Mutating an antibody Fv against an Enterococcus MazG-like protein

The target is a MazG-like family protein from Enterococcus.

Target sequence: MDELITKVEQWAKDKGLNQADPKEQFLKVAEEFGEIASAMARSNDELFKDSVGDVIVTLIILSMQKGTNVQECLEMAYN

Starting Fv, numbered sequentially along each chain: VH: EVQLEQSGAELMKPGASVKISCKATGYTGKHLDMEWIKQRPGHSLEWIGEILTLFDKEYYNEKVKGKVTFTADASSNTAYMQLSSLTSEDSAVYYCARDTIDDNYWGQGTTLTVSS VL: DIELTQSPATLSVTPGDSVSLSCRASQSIENSLHWYQQKSHESPRLLIKYASTLESGIPSRFSGSGSGTDFTLSINSVETEDFGVYFCQQGFSLPRTFGGGTKLDIK

Modelled complex:
């Protein structure tokens, strides 16, 4: 898990995504979240997995745009 | 074994528009992220920009502002680059490339020739 | 835009020689420097990522070093298939930029 998060964060930096507008990023999070609901309504297991992964990726990047990281956010929520 | 297959060579007149395609084969993801690179004969590589479909974002090099438009069709795994108002300075080989953390793939190139 | 300056422009060597190619950035790009090889009439091929990480399938005679502004691509014991043009590319900031290239020629 940590290795994949690190890869996504490096990829986001490489693509300049970590410096993009957080408001636009959040709209994309919401769009991908809605795809989870669509996948469940259709009983589409592949779309479900893909959409959950996309939500996680978009949240990792949103965290970077807000000056934090998803691991720090998760640690705060858990503790 | 992802492969990037670009459309064929184009011979165009000044002032026209052209659309170059780049199809990703052997790829099953629902996102299509693609970079585009220009190379004029005897010159270095010039990054044109990128399209990131997961994020609905396109980034363009300022040098191509107003000349280039990226689009993508996820259902066919094909990215497109349109060049408008062609001049002789647009004559080059154009590459699409896909760069992930684990992989780097380039298309075979599309030669564009603009002459009167 | 971050300018990358490659030197020398051309390097003539005999197979079996060892060579080093230089890439200098106009400002610090940390380790975000990548090396490509392009043979005549071919697409560029990624050799080294993040200054020193060798890509899968690239022979171990290739190595990269440097950080900040000064970077080096080394080829230990050049083989005939290594002749071509080498480009550095920075991934630190947009727009991405390439160096002018170093042509590796047979002597």

All structures and binding effects described here are computed predictions, not experimental measurements.

The first variant changes heavy Tyr59 to Leu, in CDR-H2, and ranks about level with the starting design. Tyrosine only grazes target Lys15, Gly16, Leu17 and Ala20, and leucine grazes Lys15 alone. Such light contacts probably contribute little here. The starting design remains the incumbent, the best design so far.

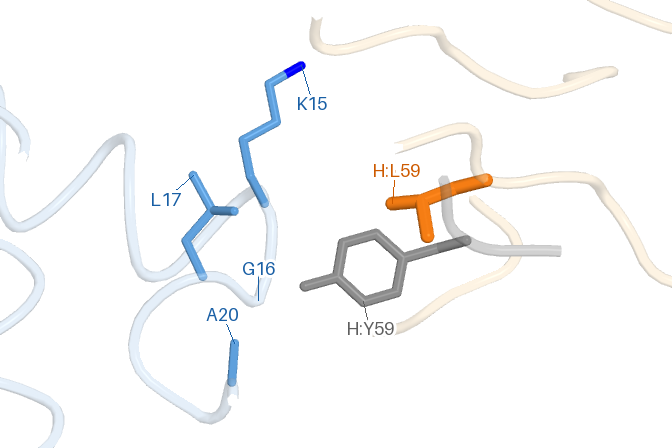
Heavy Tyr59 to Leu near target Lys15, Gly16, Leu17 and Ala20, with the old side chain gray, the new one orange and target residues blue. Throughout, dashed lines are the polar contacts of just the one model drawn; the text goes by what most predictions agree on, which may be fewer bonds.

Next come heavy Phe55 to Glu and Asp56 to Ser, in CDR-H2, with heavy Ile101 to Val, in CDR-H3. Predicted binding is stronger. Phe55 lies against target Trp11, Leu17, Gln25, Thr58 and Ile61; glutamate keeps Leu17 and Ile61 and hydrogen-bonds to Gln25. Ser56 replaces a salt bridge to target Lys28 with a hydrogen bond and removes a negative charge near target Glu31, plausibly easing repulsion. Val101, like isoleucine, rests on target Lys7, Gln10 and Trp11. No single mutation can take the credit, and all three enter the incumbent.

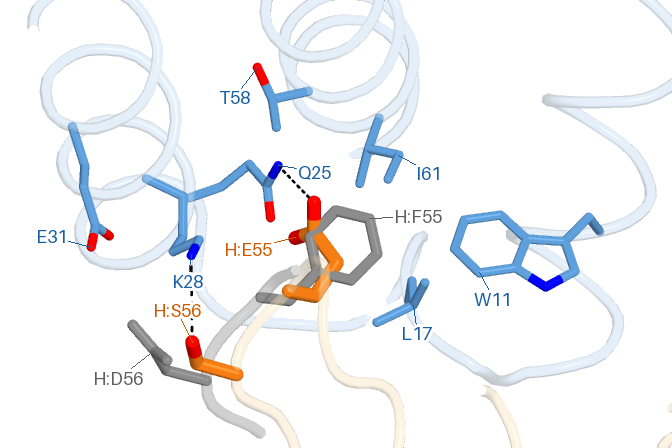
Heavy Phe55 to Glu and Asp56 to Ser, with target Trp11, Leu17, Gln25, Lys28, Glu31, Thr58 and Ile61.

Light Gly91 to Val, in CDR-L3, brings a large predicted gain. Both residues only brush target Asp14, so direct contact does not explain it. Elsewhere, heavy Asp33 gains a salt bridge to target Lys15. Valine allows less backbone freedom than glycine and may steady the loops around that lysine. Val91 is carried forward.

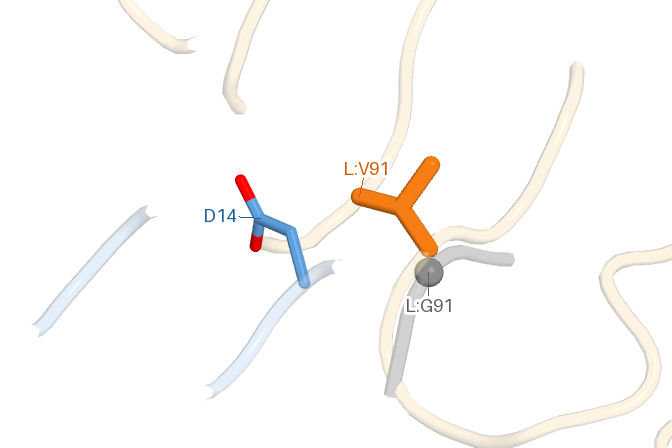
Light Gly91 to Val beside target Asp14.

With light Leu94 to His, also in CDR-L3, the modelled interaction gets much weaker. Leucine sits against target Gly16, whereas histidine leans on Lys15. Heavy Glu50 gains a salt bridge to that lysine, but heavy Asp33 loses both its own bridge and its hydrogen bond to target Trp11. The polar ring seems to disturb this arrangement, and Leu94 stays.

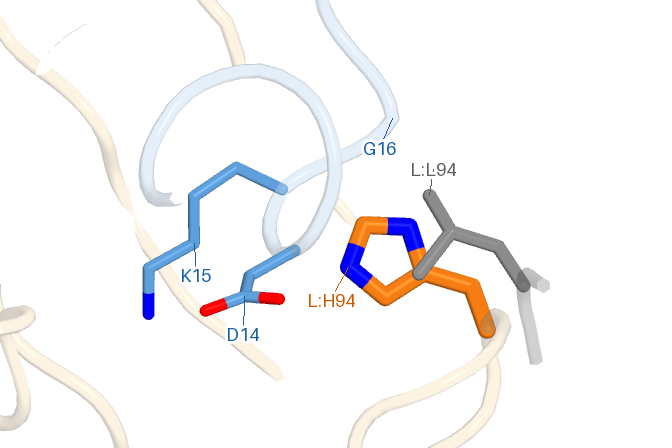
Light Leu94 to His, with target Asp14, Lys15 and Gly16.

Combining heavy Lys30 to Thr, heavy Glu55 to Phe and light Arg96 to His leaves the ranking essentially unchanged. Thr30, in CDR-H1, adds a hydrogen bond to target Asp50, and Phe55 recovers its broad packing, including target Trp11 and Thr58. His96, in CDR-L3, keeps the hydrogen bond to the backbone of target Asp14 without arginine's charge near Lys15. Opposing effects could be cancelling, and the incumbent stands.

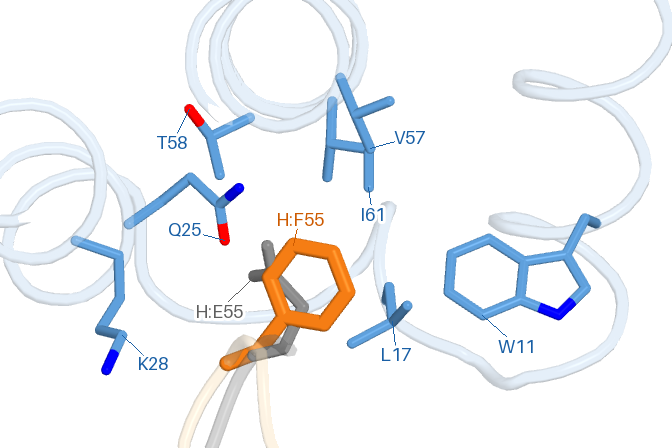
Heavy Glu55 to Phe among target Trp11, Leu17, Gln25, Lys28, Val57, Thr58 and Ile61.

Light Tyr50 to Leu, in CDR-L2, ranks far worse. Tyrosine lies across target Gln10 and Asp14 and hydrogen-bonds to Asp14, while leucine retains only Gln10. Leucine has no hydroxyl to offer a carboxylate, and losing both the bond and the packing is the likely cost. Tyr50 is kept.

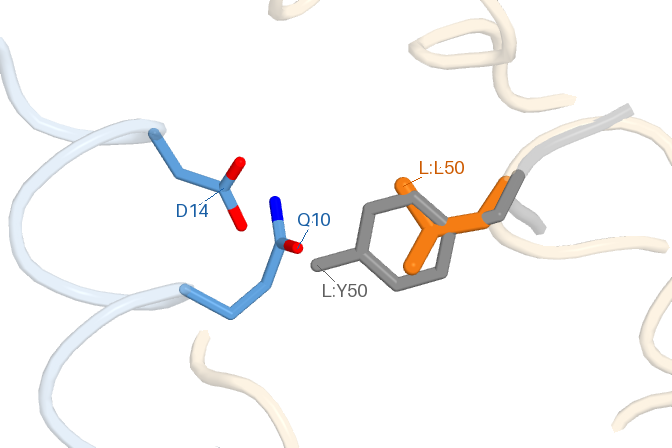
Light Tyr50 to Leu beside target Gln10 and Asp14.

Changing heavy Lys30 to His gives a predicted loss. Histidine keeps lysine's packing against target Asp50 and adds a hydrogen bond to it. Farther away, heavy Tyr59 comes off target Leu17 and light Leu94 off target Gly16. The local contacts do not account for the loss, and the mutation is dropped.

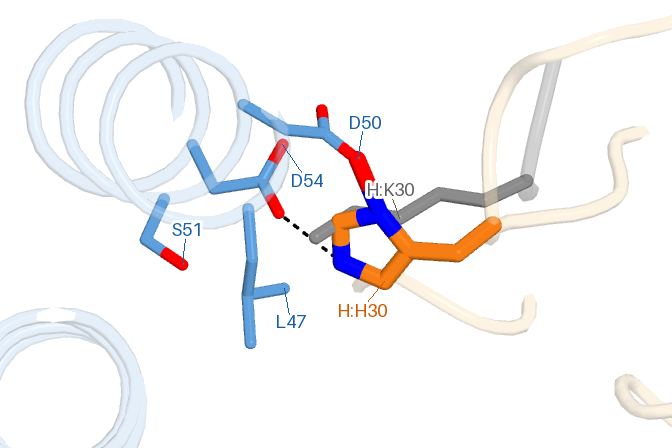
Heavy Lys30 to His, with target Leu47, Asp50, Ser51 and Asp54.

A variant carrying heavy Leu52 to Trp, heavy Val101 to Phe and light Arg96 to Tyr ranks far worse. In the incumbent, Leu52 of CDR-H2 covers target Lys15 and Leu17, Val101 meets Lys7, Gln10 and Trp11, and Arg96 bonds to the Asp14 backbone. The variant cannot be placed reliably on the target, so its contacts are unknown. Three aromatic rings may crowd the site, but none can be blamed individually, and none is kept.

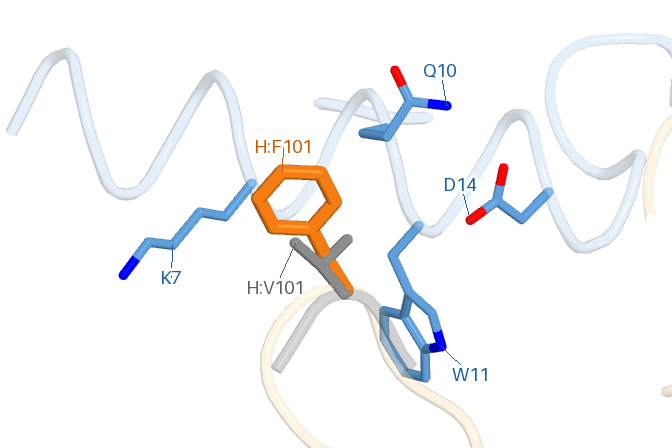
Heavy Val101 to Phe, with target Lys7, Gln10, Trp11 and Asp14.

When heavy Lys30 to Thr joins heavy Asp102 to Asn and light Ser32 to Val, predicted binding is much weaker. Thr30 again hydrogen-bonds to target Asp50. Asn102, in CDR-H3, still touches target Lys7 but cannot form aspartate's salt bridge. Val32, in CDR-L1, skims target Asp14, where serine had no steady contact. The lost charge pair is a plausible cause, though it is not tested alone. The incumbent holds.

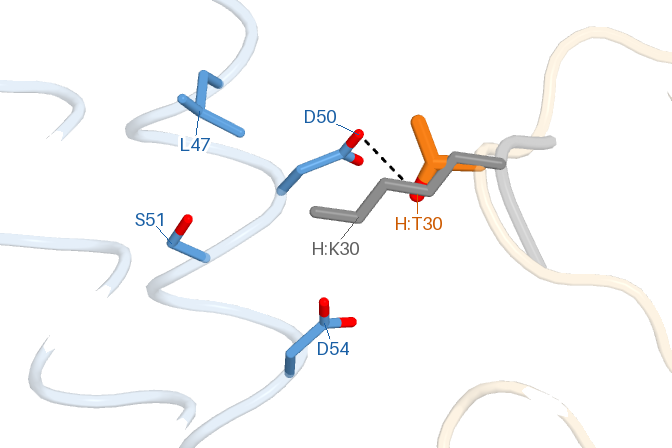
Heavy Lys30 to Thr near target Leu47, Asp50, Ser51 and Asp54.

Heavy Glu55 to Gln produces a large predicted loss. Glutamine makes the same contacts, packing against target Leu17 and Ile61 and hydrogen-bonding to Gln25. However, the bridge from heavy Asp33 to target Lys15 disappears, as does the contact of heavy Tyr59 with Leu17. Since the side chains are so alike in shape, the negative charge may matter, perhaps through attraction to nearby target Lys28. Glu55 remains.

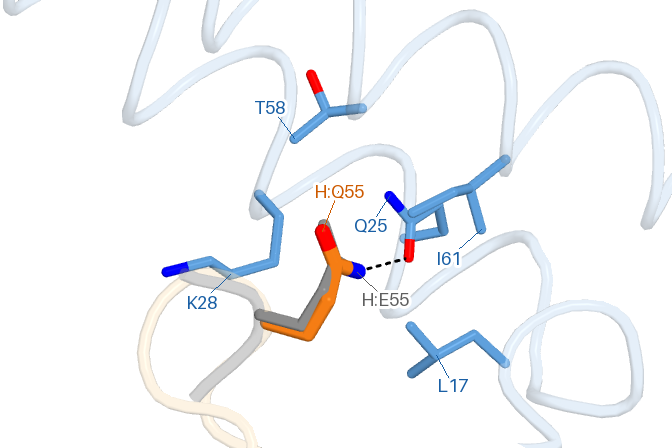
Heavy Glu55 to Gln, with target Leu17, Gln25, Lys28, Thr58 and Ile61.

After heavy Val101 to Lys, the modelled interaction is far weaker. Of valine's three partners, lysine keeps target Lys7 and gives up Gln10 and Trp11. Heavy Thr100 also leaves Trp11, and heavy Asp33 loses its bonds to Trp11 and Lys15. A long, charged chain appears ill suited to a spot where compact hydrophobic residues meet the tryptophan, so valine is retained.

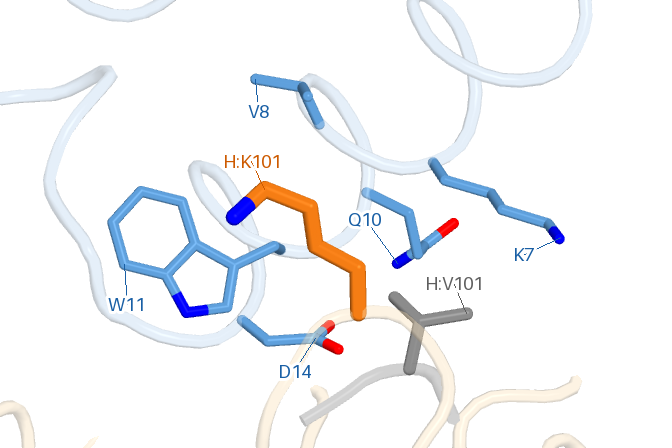
Heavy Val101 to Lys among target Lys7, Val8, Gln10, Trp11 and Asp14.

On its own, light Arg96 to His ranks better. The hydrogen bond to the backbone of target Asp14 survives, while the mostly neutral histidine removes a positive charge beside target Lys15. Reduced repulsion is the likely benefit, and His96 joins the incumbent. This also suggests that heavy Thr30, Phe55 or both offset the gain in the earlier combination.

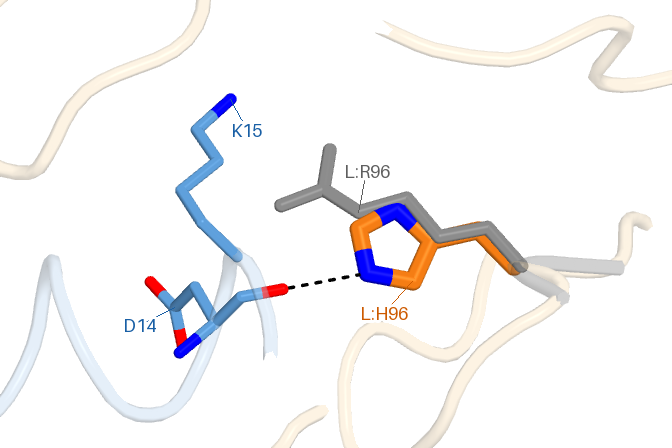
Light Arg96 to His beside target Asp14 and Lys15.

Heavy Asp103 to Ser, light Glu30 to Asp and light His96 to Arg together rank far worse. Neither heavy position 103, in CDR-H3, nor light position 30, in CDR-L1, holds a steady target contact before or after. Arg96 keeps the backbone hydrogen bond and adds packing against target Asp14. Reversing the previous gain probably explains part of the drop, but the other mutations could act indirectly. All three are discarded.

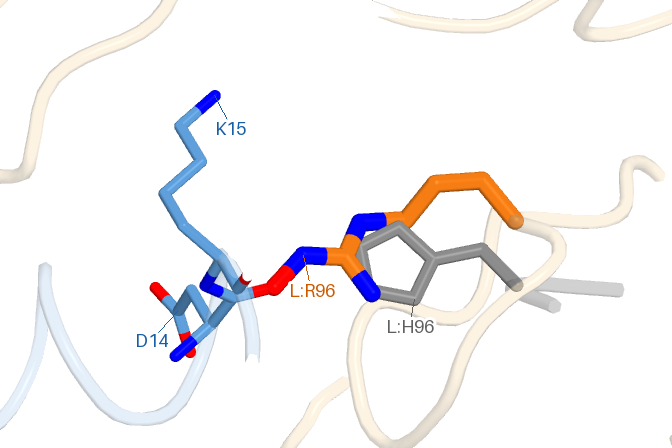
Light His96 to Arg beside target Asp14 and Lys15.

Predicted binding weakens with heavy Leu54 to His, in CDR-H2. The backbone hydrogen bond to target Lys28 and the contact with Val57 persist, and packing against target Asp54 becomes a hydrogen bond. Meanwhile, heavy His31 loses its packing on that aspartate, and heavy Asp33 its bridge to target Lys15. The new bond apparently does not repay these losses, so leucine stays.

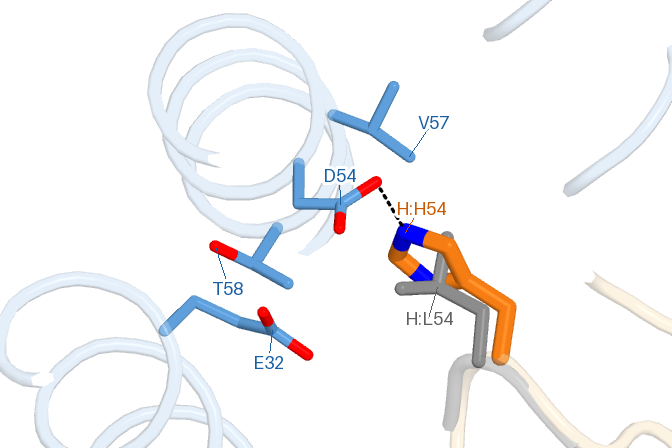
Heavy Leu54 to His, with target Glu32, Asp54, Val57 and Thr58.

For light Leu94 to Thr, the result is a large predicted loss. In this incumbent, leucine only skims target Asp14, Lys15 and Gly16, and threonine makes no steady contact. Heavy Glu50 shifts from packing against Lys15 to a salt bridge, and heavy Lys57 leaves target Leu17. Taken with the histidine variant, this hints that leucine's nonpolar bulk supports its neighbours. It is kept.

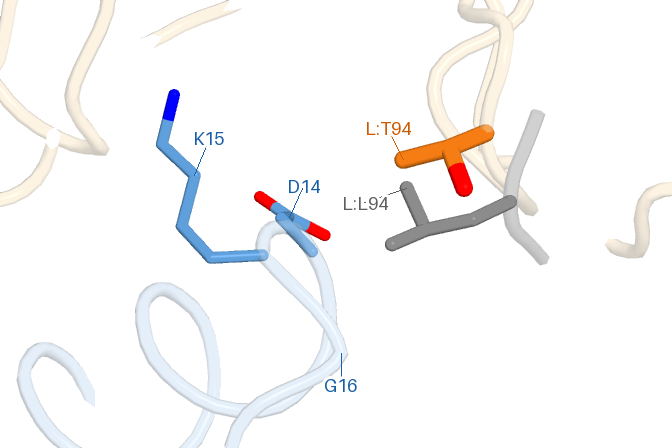
Light Leu94 to Thr, with target Asp14, Lys15 and Gly16.

Heavy Lys30 to Thr, made alone, leaves predicted binding about the same. In this incumbent, lysine packs against target Asp50 and forms a salt bridge with Asp54. Threonine keeps the packing and trades the bridge for a hydrogen bond to Asp50, apparently an even exchange. Lys30 remains.

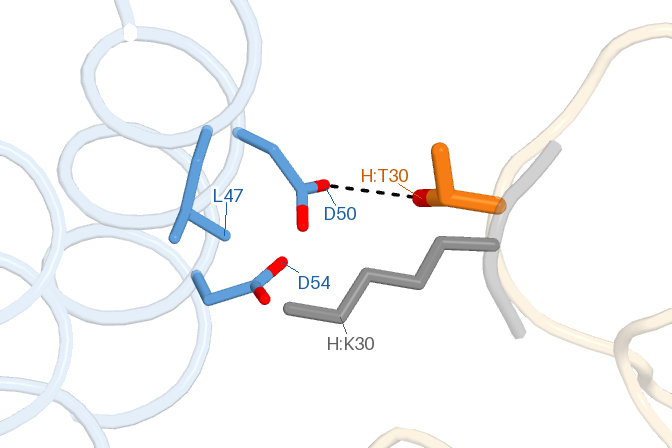
Heavy Lys30 to Thr near target Leu47, Asp50 and Asp54.

The best design overall carries heavy Phe55 to Glu, Asp56 to Ser and Ile101 to Val, with light Gly91 to Val and Arg96 to His. It ranks far better than the start, and its interface is predicted with confidence.

Final Fv: VH: EVQLEQSGAELMKPGASVKISCKATGYTGKHLDMEWIKQRPGHSLEWIGEILTLESKEYYNEKVKGKVTFTADASSNTAYMQLSSLTSEDSAVYYCARDTVDDNYWGQGTTLTVSS VL: DIELTQSPATLSVTPGDSVSLSCRASQSIENSLHWYQQKSHESPRLLIKYASTLESGIPSRFSGSGSGTDFTLSINSVETEDFGVYFCQQVFSLPHTFGGGTKLDIK

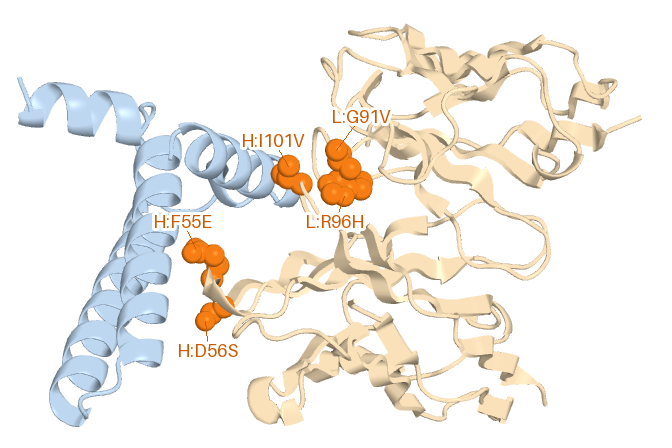
The final complex, with the target pale blue, the binder pale orange and side chains that differ from the start as orange spheres.

The predictions favor surrounding target Lys15 with the acidic heavy Asp33 and Glu35, and keeping positive charge away from it, as light His96 does. Every variant that loses the Asp33 salt bridge ranks worse. Target Asp14 is best served by light Tyr50 at its side chain and light His96 at its backbone. The helical face bearing target Lys7, Gln10 and Trp11 suits a compact hydrophobic residue at heavy 101, probably with an acid at heavy 102.

In CDR-H2, the models prefer leucine at heavy 54 against target Val57 and glutamate at heavy 55 by target Gln25, with heavy Leu52, Ser56 and Lys57 meeting target Leu17, Lys28 and Glu24, respectively. Light Val91 and Leu94 matter despite little direct contact, while heavy 30 accepts lysine or threonine better than histidine. The predictions argue against lysine at heavy 101, polar replacements for heavy Leu54 or light Leu94, and several new aromatics at once. An added hydrogen bond or salt bridge does not by itself bring a predicted gain.